A binder for this site on the YdhG-like domain-containing protein from Alphaproteobacteria faces a problem of mixed chemistry. Across the site's strands and loops, aromatic and aliphatic side chains lie among charged and polar groups. Covering nonpolar surface is generally favorable, but a polar group stripped of water needs a new partner, and a small helical binder has to manage both at once.

The target sequence is: MAVAEKLSAVDAYLDGLEHRRKAEIETLRRLILAAVPDLVETIKWNAPSFGPGEDDRITMRLHPGDRLQLILHRGAKAGADDFFRFEDPDRLLSWAAPDRGVVTFRDEQDLAAKSAALGEVLRRWVACTTR

The 93-residue starting minibinder is: MTLEEGKRRLAEVGLSFEKYEAIVRDLRGSAYYQRAAARAKAINDPDELLEHLYTYTFIYFAWAAEAHGLTDTDAVNEAFMVFVRLVVYERFN

Backbone model:
Amino acid sequence: MAVAEKLSAVDAYLDGLEHRRKAEIETLRRLILAAVPDLVETIKWNAPSFGPGEDDRITMRLHPGDRLQLILHRGAKAGADDFFRFEDPDRLLSWAAPDRGVVTFRDEQDLAAKSAALGEVLRRWVACTTR
Amino acid sequence: MTLEEGKRRLAEVGLSFEKYEAIVRDLRGSAYYQRAAARAKAINDPDELLEHLYTYTFIYFAWAAEAHGLTDTDAVNEAFMVFVRLVVYERFN
Repeated sequence: MAVAEKLSAVDAYLDGLEHRRKAEIETLRRLILAAVPDLVETIKWNAPSFGPGEDDRITMRLHPGDRLQLILHRGAKAGADDFFRFEDPDRLLSWAAPDRGVVTFRDEQDLAAKSAALGEVLRRWVACTTR
Repeated sequence: MTLEEGKRRLAEVGLSFEKYEAIVRDLRGSAYYQRAAARAKAINDPDELLEHLYTYTFIYFAWAAEAHGLTDTDAVNEAFMVFVRLVVYERFN
């Protein structure tokens, strides 16, 4: 029995997505949800977005072109915090601000290489930004 | 991208230039945007600047747009593309 409403908004978005790196995007989604299982996923600004409640902490950036990035942030309403510190020993993040980082996946091999460290980084990011 | 071309693209997604300017004004007042833009000042290559702005400023633009009632994803993405390309054009021309 098929129920048309079984698909999440992210499932529906991915089903219709035309992106050369779609398989990597699907892998990245699984990694995020495995790392922090209680995240709520939505679609924001033409990409999957994830957070512990009504506001997001991890947002994919998939456009233009073959872009595949994660934006780690503190949500729409957080003020800037120049004293925020986050340890990134594997140097997964490039920083636009002390409380705003970006993980870039250059290709499938780069995604695979970063996968082991990514889960721990995402867990800590969500924990540090939801207290 | 020239200003005239930018205005045409905004009109194609139903966004007045006046509303676009209000969104950009609020964006430029944002501390998060200002930090990203300050880091961009060292970039001397147009393609590198475009990539930097796409990477680091979209979410702030999207938040500013939402605050002005613009939530249509296609319009937000097009307005952001116009914004970024005008910034690059103005700096290198």

All structures and binding effects described here are computed, and none has been measured. Each step mutates the parent sequence, meaning the best design so far, and is judged against it.

## Step 1: E51I

E51I, in helix 4 of the binder, is predicted to be harmful. It exchanges a carboxylate for a branched hydrocarbon, but neither version can be placed reliably on the target, so contacts cannot explain the result. The starting design remains the parent sequence.

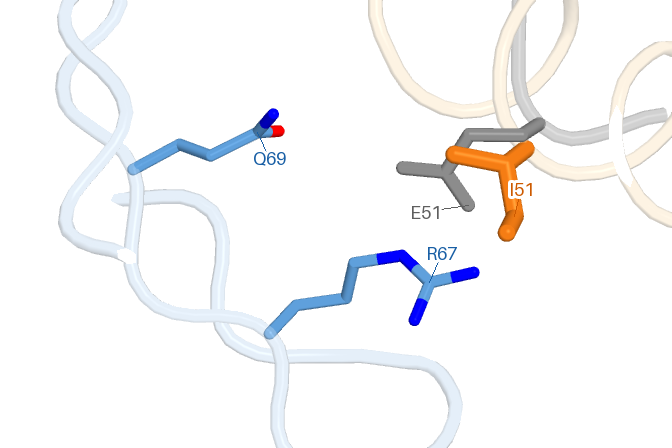
The E51I mutation is shown near target R67 and Q69, with the old side chain gray, the new one orange and target residues blue. Only one of the repeated predictions is pictured each time, with dashes for its possible hydrogen bonds; some don't hold up in repeat predictions, and the text doesn't count them.

## Step 2: I59L

Computed binding goes up with I59L, also in helix 4. The binder previously had no dependable placement, and now it settles with L59 against target W45, I71 and H73. Leucine and isoleucine are equal in size but branch at different carbons, so the gain plausibly comes from shape, or from leucine's greater preference for helices. L59 is carried forward.

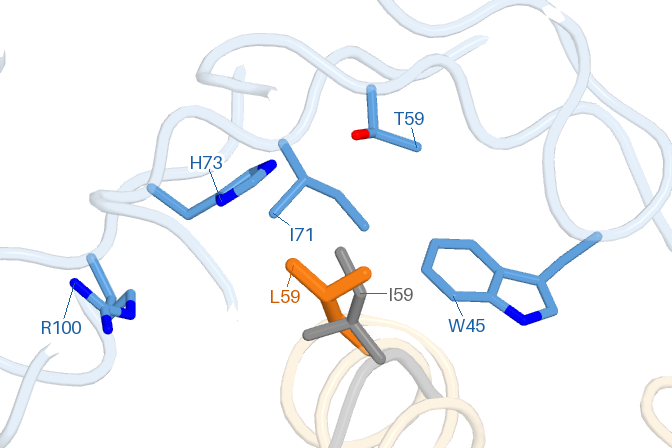
The I59L mutation is shown with target W45, T59, I71, H73 and R100.

## Step 3: F58E

F58E lowers computed binding and is dropped. In the parent sequence, this helix 4 phenylalanine rests against target W45 and R61, whereas with glutamate the binder's placement becomes uncertain. An acid might seem a natural partner for arginine, but it probably cannot replace the broad nonpolar face of the ring.

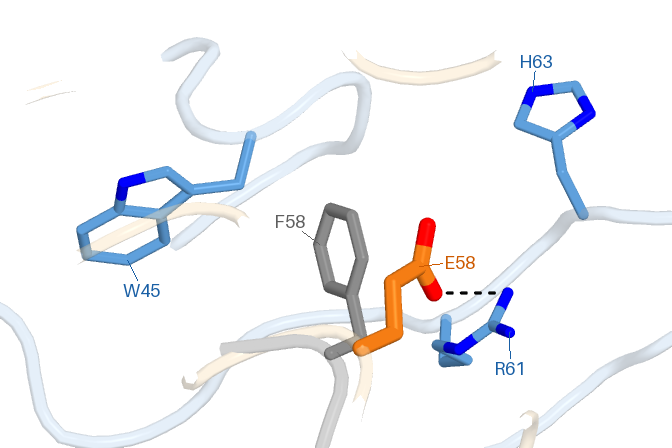
The F58E mutation is shown with target W45, R61 and H63.

## Step 4: Y60D

Y60D, in helix 4, is predicted to be very helpful. The tyrosine lies against target R100 and hydrogen bonds to it, while aspartate forms a salt bridge with the same arginine. A compact negative group appears to suit this partner much better than a bulky neutral one. Binder R35 also gains contact with target A97, and binder E66 with target W45. D60 joins L59 in the parent sequence.

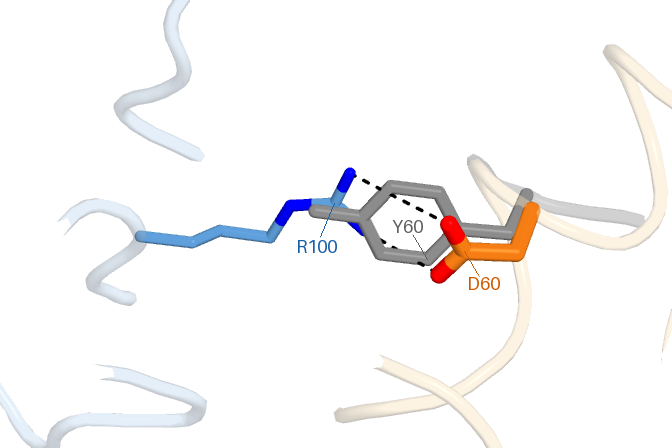
The Y60D mutation is shown beside target R100.

## Step 5: F58L and L59R

With F58L and L59R together, computed binding goes down sharply. In the parent, these helix 4 neighbors both touch target W45, with F58 also reaching target R61 and L59 reaching target I71, H73 and R100. The mutant has no reliable binding geometry and is discarded. Either the lost ring or the new charge in a nonpolar contact could be responsible.

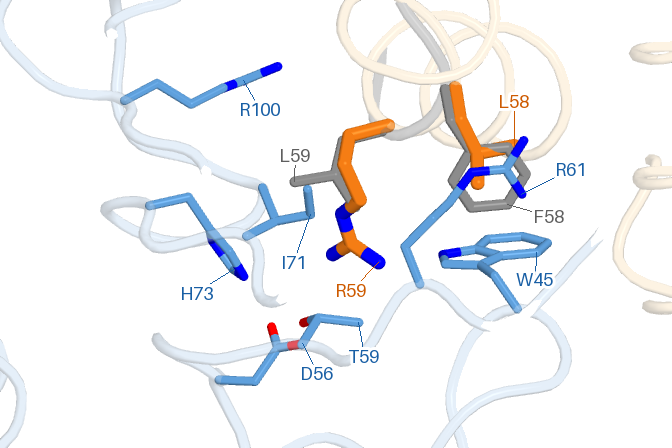
F58L and L59R are shown with target residues including W45, R61, I71, H73 and R100.

## Step 6: R35Y and N77E

R35Y in helix 3 and N77E in helix 5 are predicted to be harmless as a pair, though they bring no gain. Y35 replaces a salt bridge to target D82 with a hydrogen bond, keeps contact with target A97 and adds P98. E77 trades hydrogen bonds to target R61 and the W45 backbone for a salt bridge with R61, while binder L59 loses touch with target R100. Gains and losses may cancel, and the parent sequence stands.

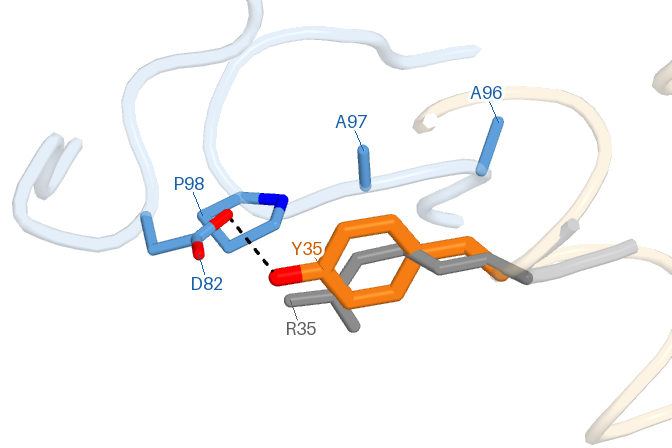
The R35Y mutation is shown with target D82, A96, A97 and P98.

## Step 7: Y32H and D60Y

Combining Y32H with D60Y is predicted to be very harmful. Y32, in helix 3, lies across target A80, A97, D99 and R100 and hydrogen bonds to D99. Histidine keeps only A80 and finds a hydrogen bond to the target's A78 backbone. D60Y gives up the salt bridge to target R100, which step 4 suggests is costly by itself, so the histidine's share is unclear. Neither mutation is kept.

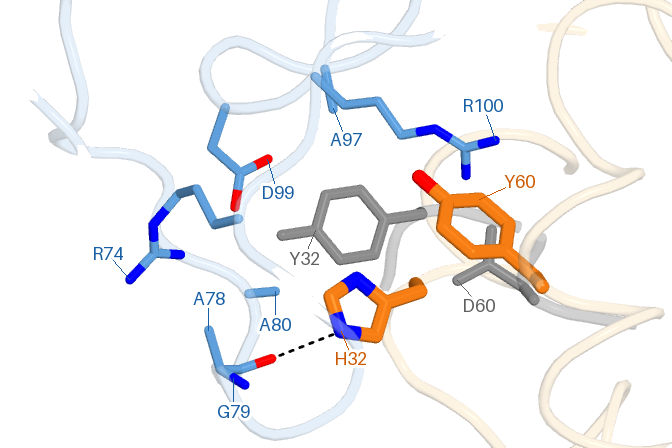
Y32H and D60Y are shown with target residues including A78, A80, A97, D99 and R100.

## Step 8: E66Y

Computed binding falls with E66Y, so this helix 4 glutamate stays. Both side chains touch target W45, but only glutamate hydrogen bonds to it. The added aromatic surface apparently fails to repay the loss of that polar interaction.

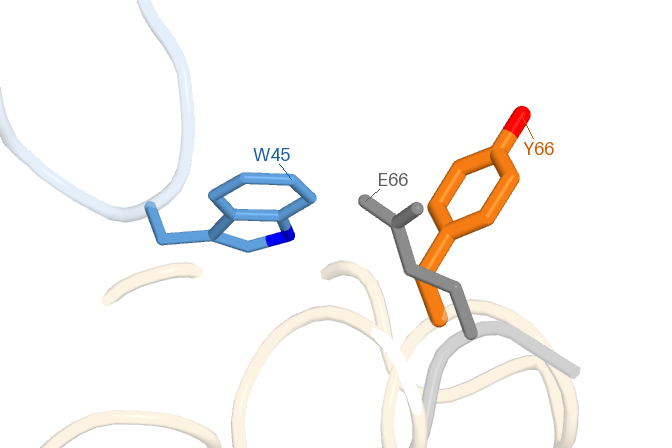
The E66Y mutation is shown beside target W45.

## Step 9: L59K

L59K causes a large drop in computed binding. Leucine fits among target W45, I71, H73 and R100, whereas lysine touches only target T59 and H73. The disturbance spreads: binder Y56 and N77 lose their hydrogen bonds to target S94 and R61, respectively, and binder W63 leaves target W45. A positive charge seems poorly suited to this largely nonpolar spot beside an arginine, which also fits step 5. Leucine is retained.

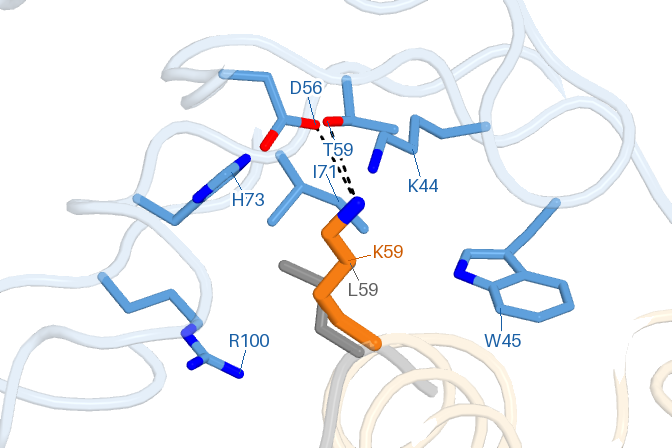
The L59K mutation is shown with target residues including W45, T59, I71, H73 and R100.

## Step 10: Y54E

Y54E, in helix 4, leaves computed binding about the same and is not adopted. Glutamate preserves the tyrosine's contact with target P64 and adds a salt bridge to target R67, while binder M81 also reaches P64. The extra contacts bring no clear benefit, perhaps because an ion pair must pay for the water it displaces.

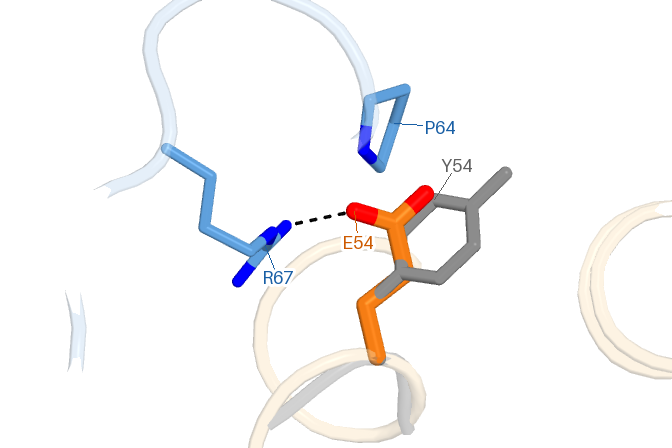
The Y54E mutation is shown with target P64 and R67.

## Step 11: E51K and Y56F

The helix 4 pair E51K and Y56F is predicted to be harmful. E51 forms a salt bridge with target R67, but lysine finds no lasting partner. F56 still lies against target S94, A96 and V102, yet lacks the hydroxyl that hydrogen bonds to S94. Each mutation removes a polar interaction, so their costs cannot be separated. The parent sequence is unchanged.

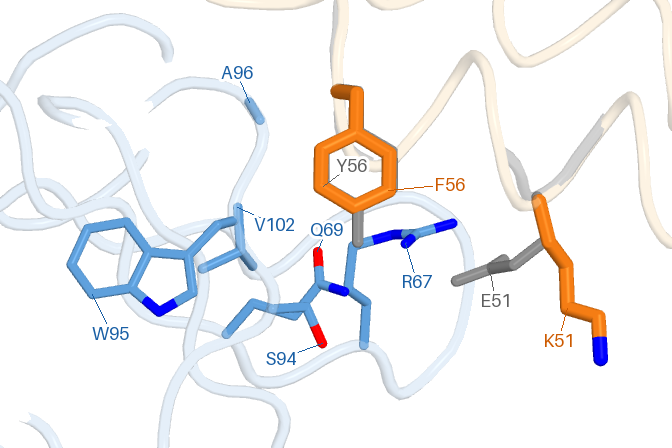
E51K and Y56F are shown with target residues including R67, S94, A96 and V102.

## Step 12: E51R and A62K

Computed binding goes down steeply when E51R and A62K enter helix 4. The salt bridge from E51 to target R67 disappears, as does the contact between A62 and target W45. Neither new side chain engages the target consistently, and the binder sits differently. Adding positive charge against an arginine-rich site is a plausible cause, as is crowding at position 62. Both mutations are set aside.

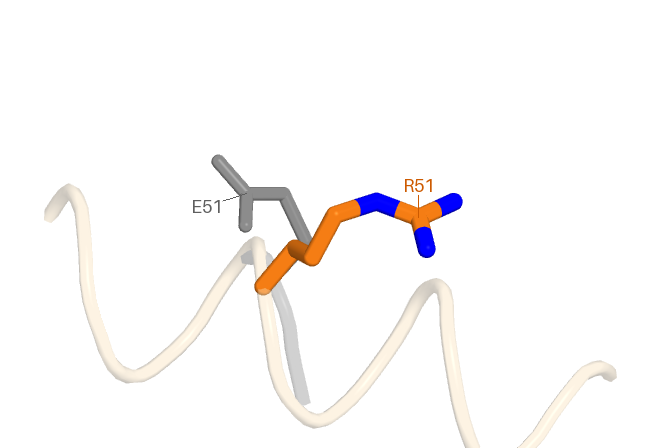
The E51R mutation is shown with the old binder laid onto the new pose and no target residue near enough to draw.

## Step 13: R35Y and R39Q

Together, R35Y and R39Q in helix 3 are predicted to be neutral. Y35 again turns the salt bridge with target D82 into a hydrogen bond, and it lies along target A96, A97 and P98. Q39 preserves the arginine's hydrogen bond to the target's W95 backbone and touches A96. Other contacts are both gained and lost. The parent sequence stays, but neither binder arginine appears essential.

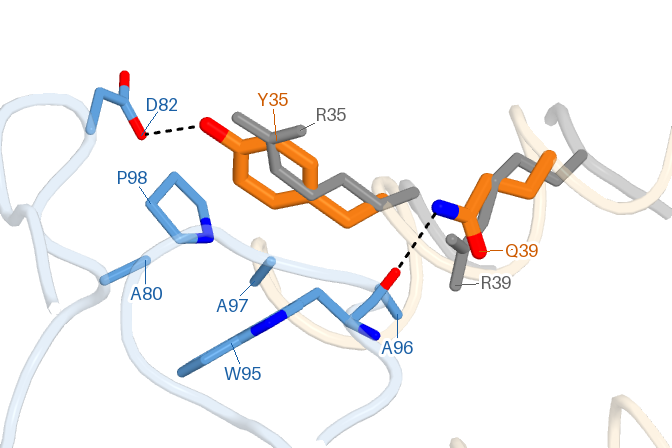
R35Y and R39Q are shown with target A80, D82, W95, A96, A97 and P98.

## Step 14: Y32Q

On its own, Y32Q lowers computed binding. Glutamine maintains the hydrogen bond to target D99 and the contact with R100, but no longer covers target A80 and A97. This suggests that the tyrosine contributes through its ring, beyond any hydrogen bond. New contacts from binder R39 to target A96 and binder Y56 to target W95 do not compensate, and Y32 remains.

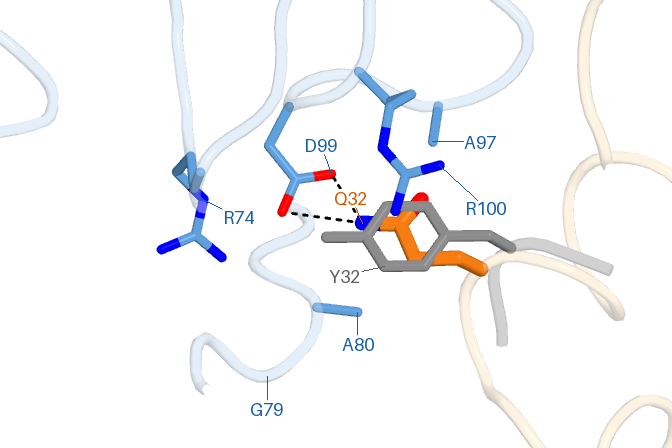
The Y32Q mutation is shown with target residues including A80, A97, D99 and R100.

## Step 15: E51F and N77H

E51F with N77H is predicted to be harmful, and the pair is rejected. F51 touches target R67 but cannot form the glutamate's salt bridge. In helix 5, H77 lies against target W45 and keeps the hydrogen bond to its backbone, but loses the one to target R61. Either loss may matter, although every variant so far that lacks E51 has fared worse than its parent.

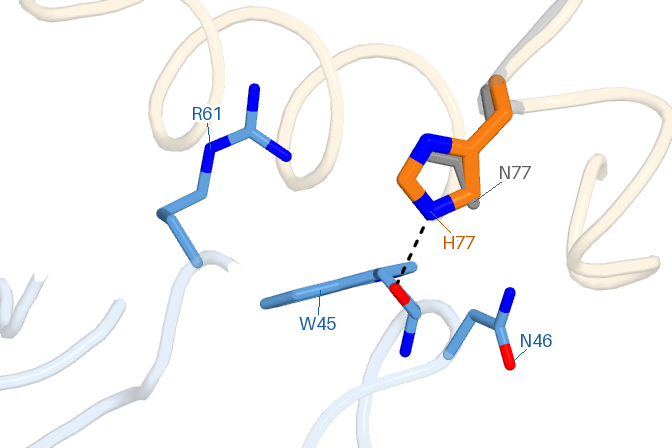
The N77H mutation is shown with target W45, N46 and R61.

## Step 16: A62E

A62E sends computed binding far down. Glutamate touches target W45 as alanine does, but binder L59 loses contact with that tryptophan, and binder N77 loses its hydrogen bond to target R61. Read alongside step 12, this suggests that a long side chain of either charge prevents a close fit here. Alanine stays.

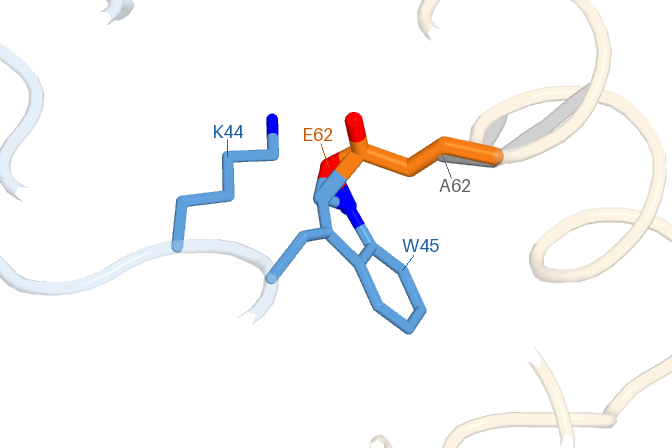
The A62E mutation is shown with target K44 and W45.

## Step 17: W63L

The prediction for W63L, in helix 4, is weaker binding. The binder's tryptophan spans target W45, H73, G75 and A76, while leucine reaches only W45 and A76. Binder V76 also comes away from target W45, although binder M81 gains target P64. Leucine is probably too small to cover this stretch of loop, and W63 is kept.

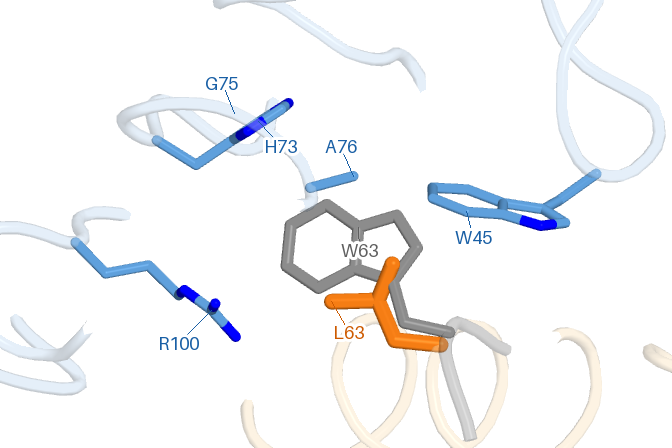
The W63L mutation is shown with target W45, H73, G75, A76 and R100.

## Step 18: Y54Q and T73D

Y54Q in helix 4 and T73D in helix 5 are jointly predicted to be helpful. Position 54 shifts from touching target P64 to hydrogen bonding with target R67, and binder M81 takes up contact with P64. Where threonine simply rests against target W45 and N46, D73 hydrogen bonds to their backbone, and binder D74 gains a hydrogen bond to N46. Better polar pairing may explain the gain, but neither mutation is tested alone. Both are carried forward.

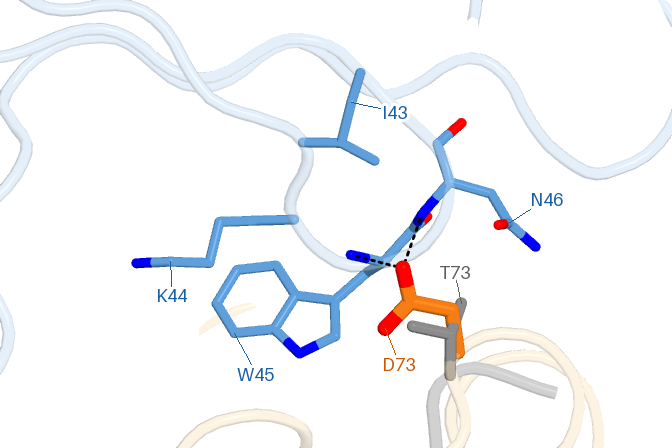
The T73D mutation is shown with target I43, K44, W45 and N46.

## What the target asks of a binder

The best design overall comes from step 18 and carries Y54Q, I59L, Y60D and T73D. Its predicted binding is far better than that of the start, and its interface is modelled with confidence.

Its sequence is: MTLEEGKRRLAEVGLSFEKYEAIVRDLRGSAYYQRAAARAKAINDPDELLEHLQTYTFLDFAWAAEAHGLTDDDAVNEAFMVFVRLVVYERFN

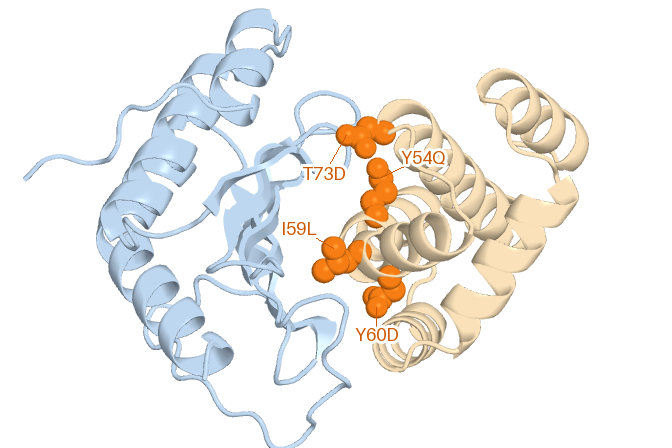
The final complex is shown with the target pale blue, the binder pale orange and the side chains that differ from the start as orange spheres.

The predictions favor a close nonpolar fit around target W45, built from an aromatic ring at binder position 58, leucine at 59, a small alanine at 62 and a broad tryptophan at 63. Binder Y32 extends the interface over target A80 and A97, and binder Y56 covers target S94, A96 and V102.

Around this core, they favor acids facing target arginines, most clearly binder D60 against R100 and probably binder E51 against R67. Binder Q54 and D73 are favored as a pair, while binder N77 supplies hydrogen bonds to target R61 and the W45 backbone. Glutamate is preferred to tyrosine at binder position 66, although it makes no steady contact in the final model. Binder positions 35 and 39 tolerate the hydrogen-bonding replacements tried.

The changes to avoid are charged side chains at binder positions 58, 59 and 62, smaller replacements for the rings at 32 and 63, and loss of the acids at 51 and 60. Negative charge is predicted to help only in particular places, where it meets a suitable partner and leaves the nonpolar core intact.